# Nanobody design against a Prevotellaceae helix-turn-helix transcriptional regulator

Target sequence: MSDEDWKELADTVEKTIPNFIPRLKNKLNDKDYQICLLIRLGFTTSLIARLLGLSDAAISKSRKTMLKKLCGKIGKPKDFDKYVLQIQ

Starting nanobody, the binder, numbered sequentially along its chain: QVQLVESGGGLVQAGGSLRLSCGASGTNLSDYILGWYRQASGKQRELVASILPDGAKAYADSVKGRFTISRDNAKNTVYLQMNSLKPEDTAVYYCKALTFEDDELKRYWGQGTQVTVSS

Modelled complex:
């Protein structure tokens, strides 16, 4: 994906879900924020991994690490996905 | 081949209503990011409304409370209900769809439909 593709996707999600910025973008590096953008759109781990050039294992570890960092919880990668999907 | 076709534009008096439709062929829109854009003569194309795959919606400030975006999955169609129309709403309205295809972001546009609001 080009930088322009990422910008358009981010602008669209951020306009539609204003809490994405304070709860995620302001707290995460660019790579982790891109993971969150794709989770919010309902994409599978396999597609996210391919789009970012990362292994499935790296994506799963990032989701668990973000869950602990942002929610104070130890849990499964899917628990972080639920948190992201509920942001309004 | 993916095609988007807008309909429902026309001439309407200020305070009136129109419903725009955008039907798709060659694809299923259920997982797409969808939007309505408009371009008035001599101006830049601007976002009017968007809808995410899960139904979350956004509107330009100038249309909030007057316009409603929606979709009907059974008809593979996205709608824009436009109420309390003003002359400033006069523009060509375009449907836009975003999806991932083969790990690339794809963008599709309709041909546009003219909306003219007379005073």
């Amino acid at each position: 994906m080009s930088d322009e593709d990422w910008k358009e996707l981010a602008d669209t999600v951020e306009k539609t879900i204003p809490n994405f910025i304070p709860r995620l973008k302001n707290k995460l590096n660019d790579k982790d924020y891109q993971i969150c953008l794709l989770i919010r759109l309902g994409f599978t781990t396999s597609l996210i991994a391919r789009l970012l050039g990362l292994s499935d294992a790296a994506i799963s570890k990032s989701r668990k690490t973000m869950l602990k960092k942002l929610c104070g919880k130890i849990g499964k990668p899917k628990d972080f996905d639920k948190y992201v999907l509920q942001i309004q | 081949q993916v095609q988007l076709v807008e309909s429902g534009g026309g001439l309407v008096q200020a305070g009136g209503s129109l419903r725009l439709s955008c039907g798709a062929s060659g694809t299923n829109l259920s997982d797409y990011i969808l939007g309505w854009y408009r371009q008035a003569s001599g101006k830049q194309r601007e976002l009017v409304a968007s809808i995410l795959p899960d139904g979350a919606k956004a509107y330009a400030d100038s249309v909030k409370g007057r316009f409603t975006i929606s979709r009907d999955n059974a008809k593979n169609t996205v709608y824009l209900q436009m109420n309390s129309l003003k002359p400033e709403d006069t523009a060509v309205y375009y449907c836009k769809a975003l999806t991932f295809e083969d790990d690339e972001l794809k963008r599709y546009w309709g041909q546009g439909t003219q909306v003219t609001v007379s005073s």

All structures and binding outcomes here are computational estimates, and none has been measured.

## Mutant 1: L52V

Problem: The starting nanobody is the first working design. What does L52V in its CDR2 do?

Solution: Computed binding goes down. Leucine rests against target T16, I17 and L41, while valine reaches only L41. Being one carbon shorter, it probably cannot span this largely nonpolar patch. L52 stays.

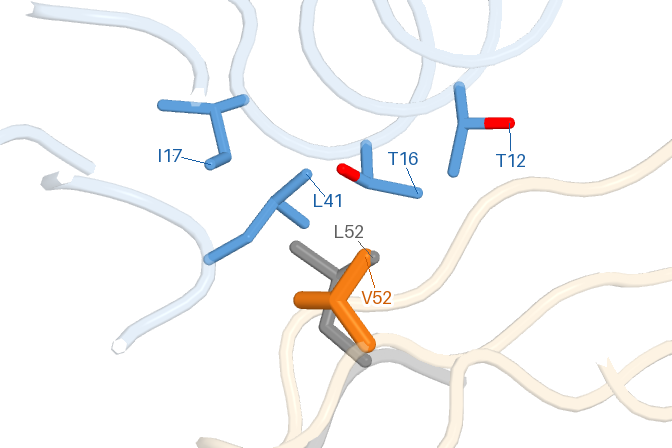
L52V beside target T12, T16, I17 and L41, with the old side chain gray, the new one orange and target residues blue. The close-ups each come from a single predicted structure, whose polar contacts are dashed; the discussion ignores those that don't recur across predictions.

## Mutant 2: A58L, L105S, R107Y

Problem: How does the binder fare with A58L in CDR2 plus L105S and R107Y in CDR3?

Solution: Computed binding goes down sharply, and the complex cannot be modelled reliably. Originally, A58 touches target T16, L105 lies against target D5, and R107 forms salt bridges with target D5 and E8. Losing arginine's charge beside two acids is a plausible cause, but the effects cannot be separated. All three replacements are dropped.

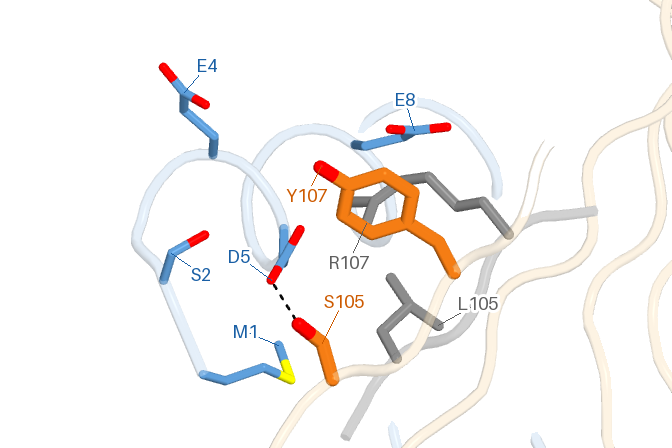
L105S and R107Y with target M1, S2, E4, D5 and E8.

## Mutant 3: K96L

Problem: What follows from K96L, which removes a charge from CDR3?

Solution: A large drop in computed binding follows. Lysine forms a salt bridge with target E8, whereas leucine finds no lasting partner. Binder L98 also loses E8, and a new contact between binder L47 and target K15 does not compensate. The glutamate appears to need its positive partner, so K96 is kept.

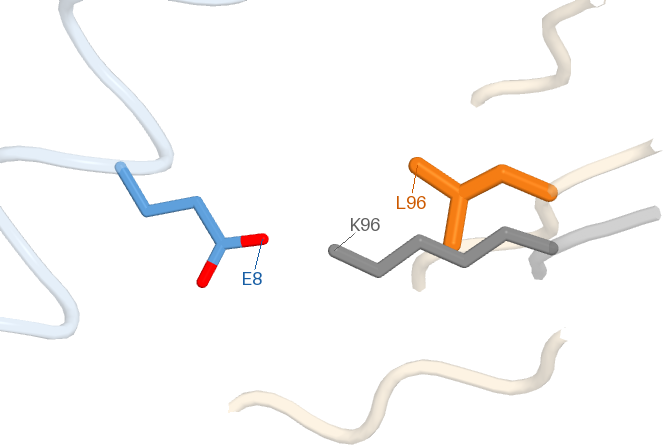
K96L and target E8.

## Mutant 4: L98I

Problem: Does the isomer swap L98I in CDR3 matter?

Solution: Computed binding holds about level. Both side chains lie against target E8, so moving the branch point seems to make little difference. The working design keeps leucine.

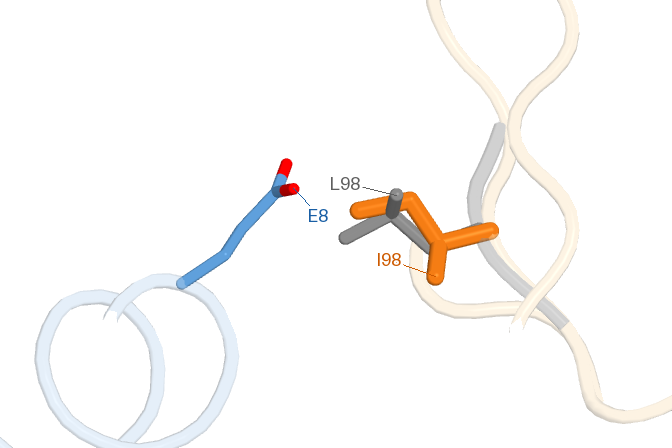
L98I next to target E8.

## Mutant 5: L52M, A58L, F100Y

Problem: What happens when L52M and A58L in CDR2 accompany F100Y in CDR3?

Solution: Computed binding goes far down, with no trustworthy placement of the binder. In the working design, L52 and A58 both meet target T16, and F100 sits among target M1, L9, L38, F43 and L51. A hydroxyl may suit that oily pocket poorly, though any of the three replacements could be responsible. None is retained.

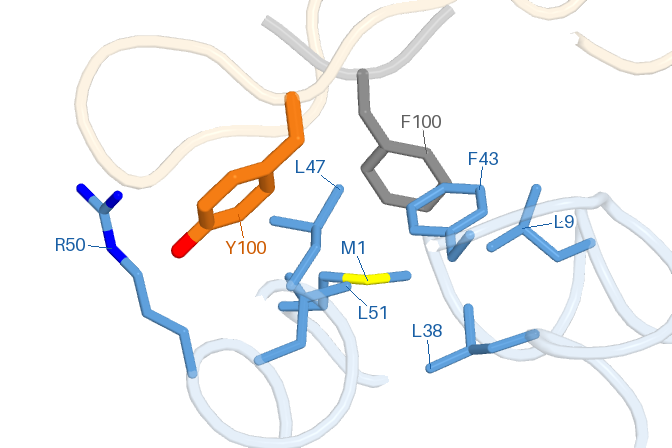
F100Y with target M1, L9, L38, F43, L47, R50 and L51.

## Mutant 6: A58R, D103G, L105F

Problem: How does A58R in CDR2 combine with D103G and L105F in CDR3?

Solution: The trio sends computed binding down steeply. R58 adds target K15 to the T16 contact, and F105 spreads from target D5 onto M1, E8 and L9. G103 gives up aspartate's salt bridge with target R50 and only grazes target M1 and L51. Charge repulsion at K15 or a looser CDR3 might contribute, but no single cause is established. The set is discarded.

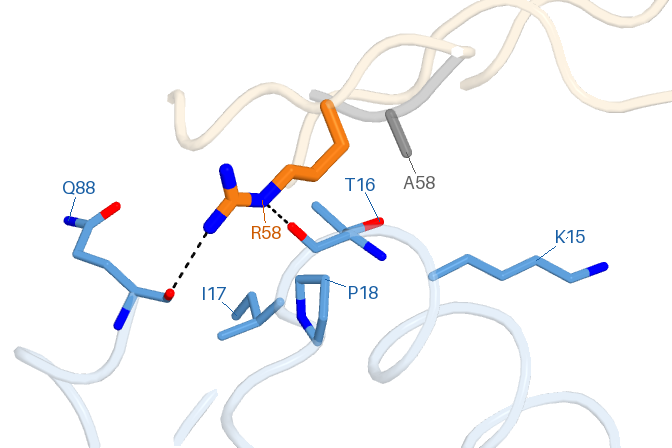
A58R near target K15, T16, I17, P18 and Q88.

## Mutant 7: L98M

Problem: What does the unbranched side chain of L98M bring to CDR3?

Solution: Computed binding goes up. Methionine contacts target E8 just as leucine does, so the contacts alone do not explain the gain. Its flexible chain may settle more comfortably along the target helix. M98 joins the working design.

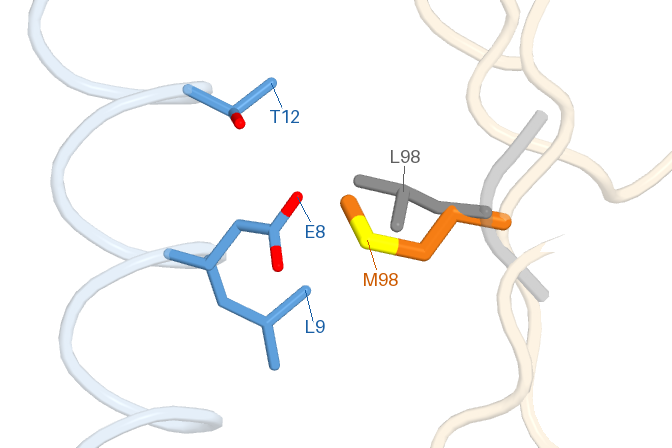
L98M alongside target E8, L9 and T12.

## Mutant 8: L105P

Problem: How does CDR3 respond to L105P?

Solution: Computed binding goes down by a wide margin. Leucine, which now touches target D5 and L9, gives way to a proline touching M1 and D5. Binder F100 loses target L38 and L47, and binder L52 loses target L41. Binder I33 gains target T12 and binder S50 hydrogen-bonds to target T16. Proline's rigid backbone and missing amide hydrogen may distort the loop and shift the whole interface. L105 remains.

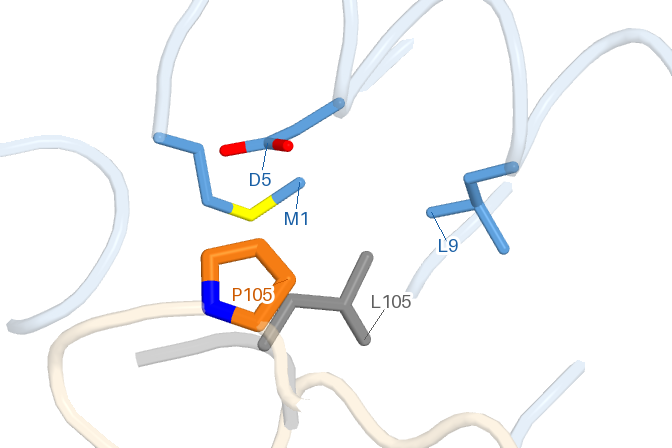
L105P with target M1, D5 and L9.

## Mutant 9: A58G

Problem: What is the effect of removing a CDR2 methyl group with A58G?

Solution: Computed binding is essentially unchanged. Alanine sits against target T16, while glycine only brushes K15 and T16, and binder S50 gains a hydrogen bond to T16. Either the methyl contributes little or the new bond offsets its loss. Alanine stays.

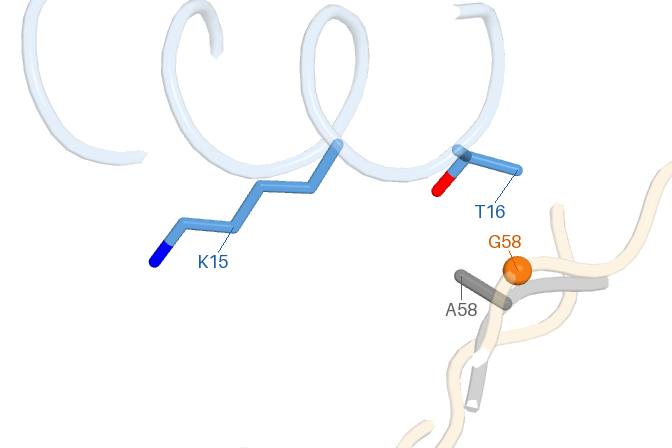
A58G near target K15 and T16.

## Mutant 10: L105F

Problem: What does L105F in CDR3 do on its own?

Solution: Down goes computed binding. The ring adds target M1 and E8 to leucine's D5 and L9, and binder L47, S50 and M98 gain contacts with target K15, T16 and T12, respectively. However, binder L52 loses target L41 and binder F100 loses target L47. The bulk probably nudges the binder off more useful hydrophobic contacts, so touching more residues need not help. Leucine is retained.

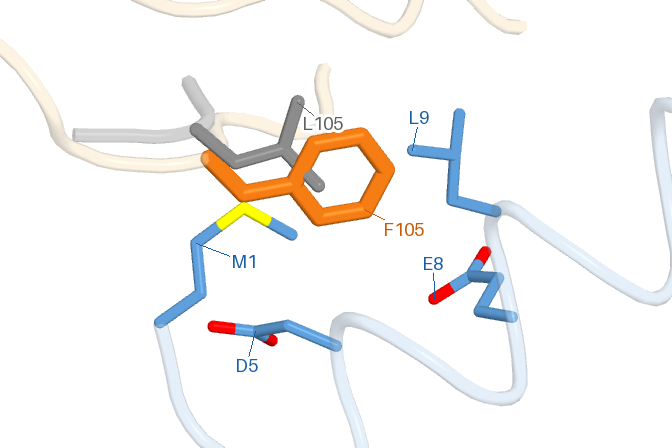
L105F among target M1, D5, E8 and L9.

## Mutant 11: P53I

Problem: How does P53I in CDR2 affect the design?

Solution: With isoleucine, computed binding goes up. Proline makes only glancing contact with target L41, but isoleucine packs against target F43, which binder I33 in CDR1 now reaches too. Covering this aromatic ring with nonpolar side chains likely explains the gain. I53 is carried forward.

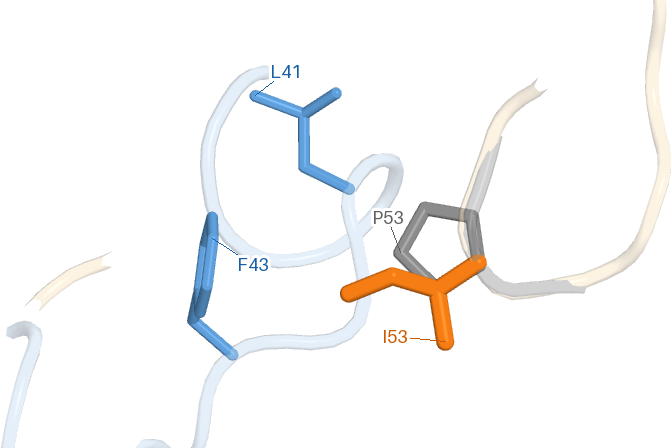
P53I beside target L41 and F43.

## Mutant 12: A58I

Problem: What comes of enlarging a CDR2 side chain with A58I?

Solution: The replacement takes computed binding down. Both residues contact only target T16, leaving no obvious explanation. Isoleucine's branched bulk may fit awkwardly beside the threonine. The working design keeps A58.

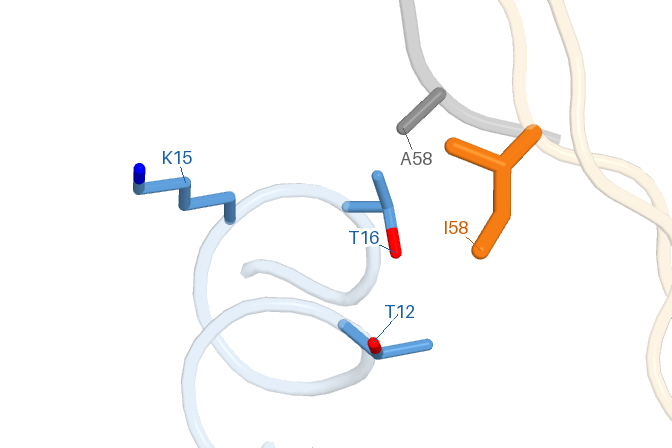
A58I with target T12, K15 and T16.

## Mutant 13: F100Y

Problem: What does F100Y in CDR3 do as a lone replacement?

Solution: Computed binding goes down heavily. Tyrosine keeps target M1, F43, L47 and L51 but loses L9 and L38, and binder D103 stops packing against target R50. The added hydroxyl is probably costly to bury among these nonpolar residues. This could also account for mutant 5, without clearing its other replacements. Tyrosine is rejected.

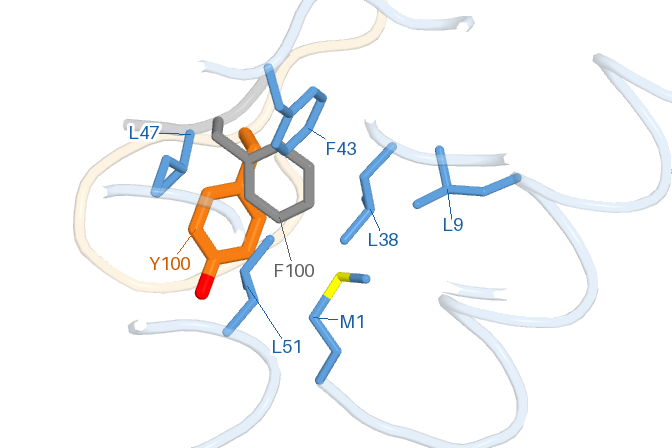
F100Y amid target M1, L9, L38, F43, L47 and L51.

## Mutant 14: D54A, A58N, F100I

Problem: What results from D54A and A58N in CDR2 together with F100I in CDR3?

Solution: Together they move computed binding up. A54 trades aspartate's salt bridge with target R40 for a backbone-to-backbone hydrogen bond with target L41. Binder I53 also bonds to that backbone and touches target G42. N58 reaches target K15 as well as T16, and binder M98 gains target T12, while binder D103 loses target R50.

I100 keeps target M1, F43, L47 and L51. Like tyrosine, it loses L9 and L38, suggesting that tyrosine's trouble lies in its hydroxyl or size rather than in those missing contacts. The new backbone pairing may outweigh two lost salt bridges, but no replacement can be credited alone. All three enter the working design.

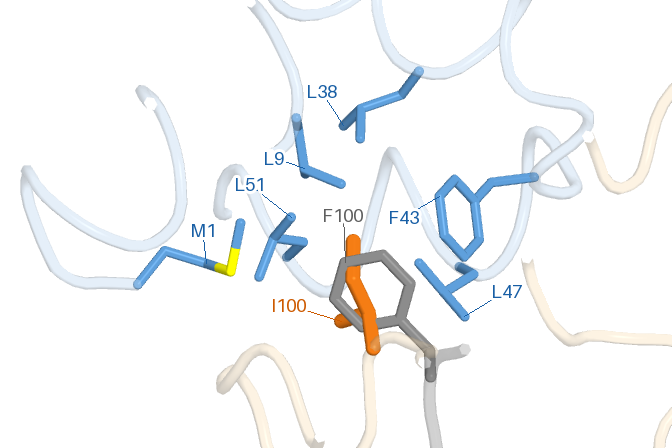
F100I with target M1, L9, L38, F43, L47 and L51.

## Mutant 15: D103L

Problem: Does exchanging charge for a nonpolar group with D103L in CDR3 make a difference?

Solution: Computed binding hardly moves. Both residues touch target L51 and form a backbone hydrogen bond with target M1, which needs no particular side chain. With the R50 salt bridge already gone, the charge seems dispensable. Binder A54 loses its bond to target L41 at no evident net cost. D103 stays.

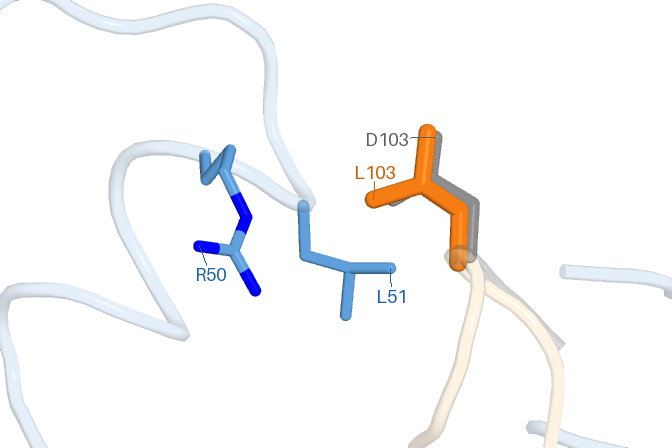
D103L near target R50 and L51.

## Mutant 16: N58I

Problem: How does the working design take N58I in CDR2?

Solution: Computed binding goes down. Asparagine contacts target K15 and T16, isoleucine only T16, and binder A54 loses its backbone bond to target L41. That bond also disappears in mutant 15, so its loss is an unconvincing explanation. As in mutant 12, a branched, oily side chain seems ill suited to this polar spot. N58 is kept.

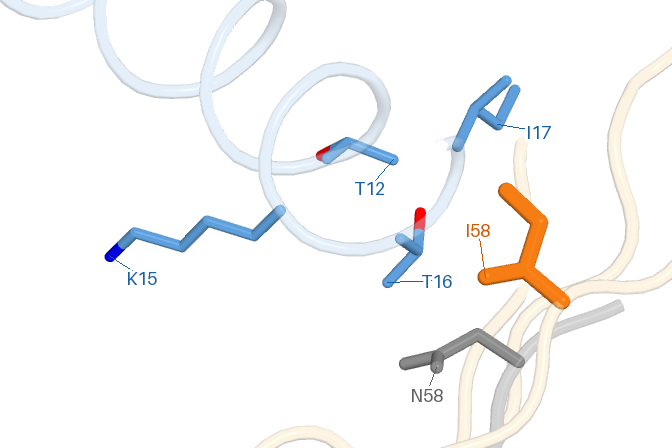
N58I with target T12, K15, T16 and I17.

## The final design

The best design overall is mutant 14, carrying P53I, D54A, A58N, L98M and F100I. Its computed binding is far above that of the starting nanobody, and its interface is predicted with confidence.

Final sequence: QVQLVESGGGLVQAGGSLRLSCGASGTNLSDYILGWYRQASGKQRELVASILIAGAKNYADSVKGRFTISRDNAKNTVYLQMNSLKPEDTAVYYCKAMTIEDDELKRYWGQGTQVTVSS

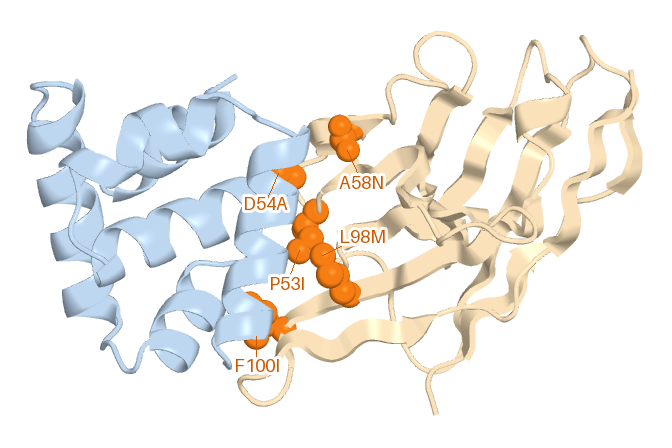
The whole final complex, with the target pale blue, the binder pale orange and side chains that differ from the start as orange spheres.

## What this target wants from a binder

The predictions favor positive charge facing the target's acidic helix: binder K96 pairs with target E8, and binder R107 with target D5 and E8, although only K96 is tested alone. Along the same helix, they favor methionine at binder position 98 and leucine at 105.

They also favor nonpolar side chains on the target's hydrophobic surface. Binder position 100 accommodates phenylalanine or isoleucine against target M1, F43, L47 and L51. Binder I33, L52 and I53 cover target L41 and F43, with backbone hydrogen bonds from positions 53 and 54 to L41. Binder position 58, facing target K15 and T16, tolerates glycine, alanine or, in the combination tried, asparagine. Position 103 accepts aspartate or leucine in the final design.

On the binder, the predictions argue against shortening L52 to valine, neutralizing K96, or placing isoleucine at 58, tyrosine at 100, or proline or phenylalanine at 105.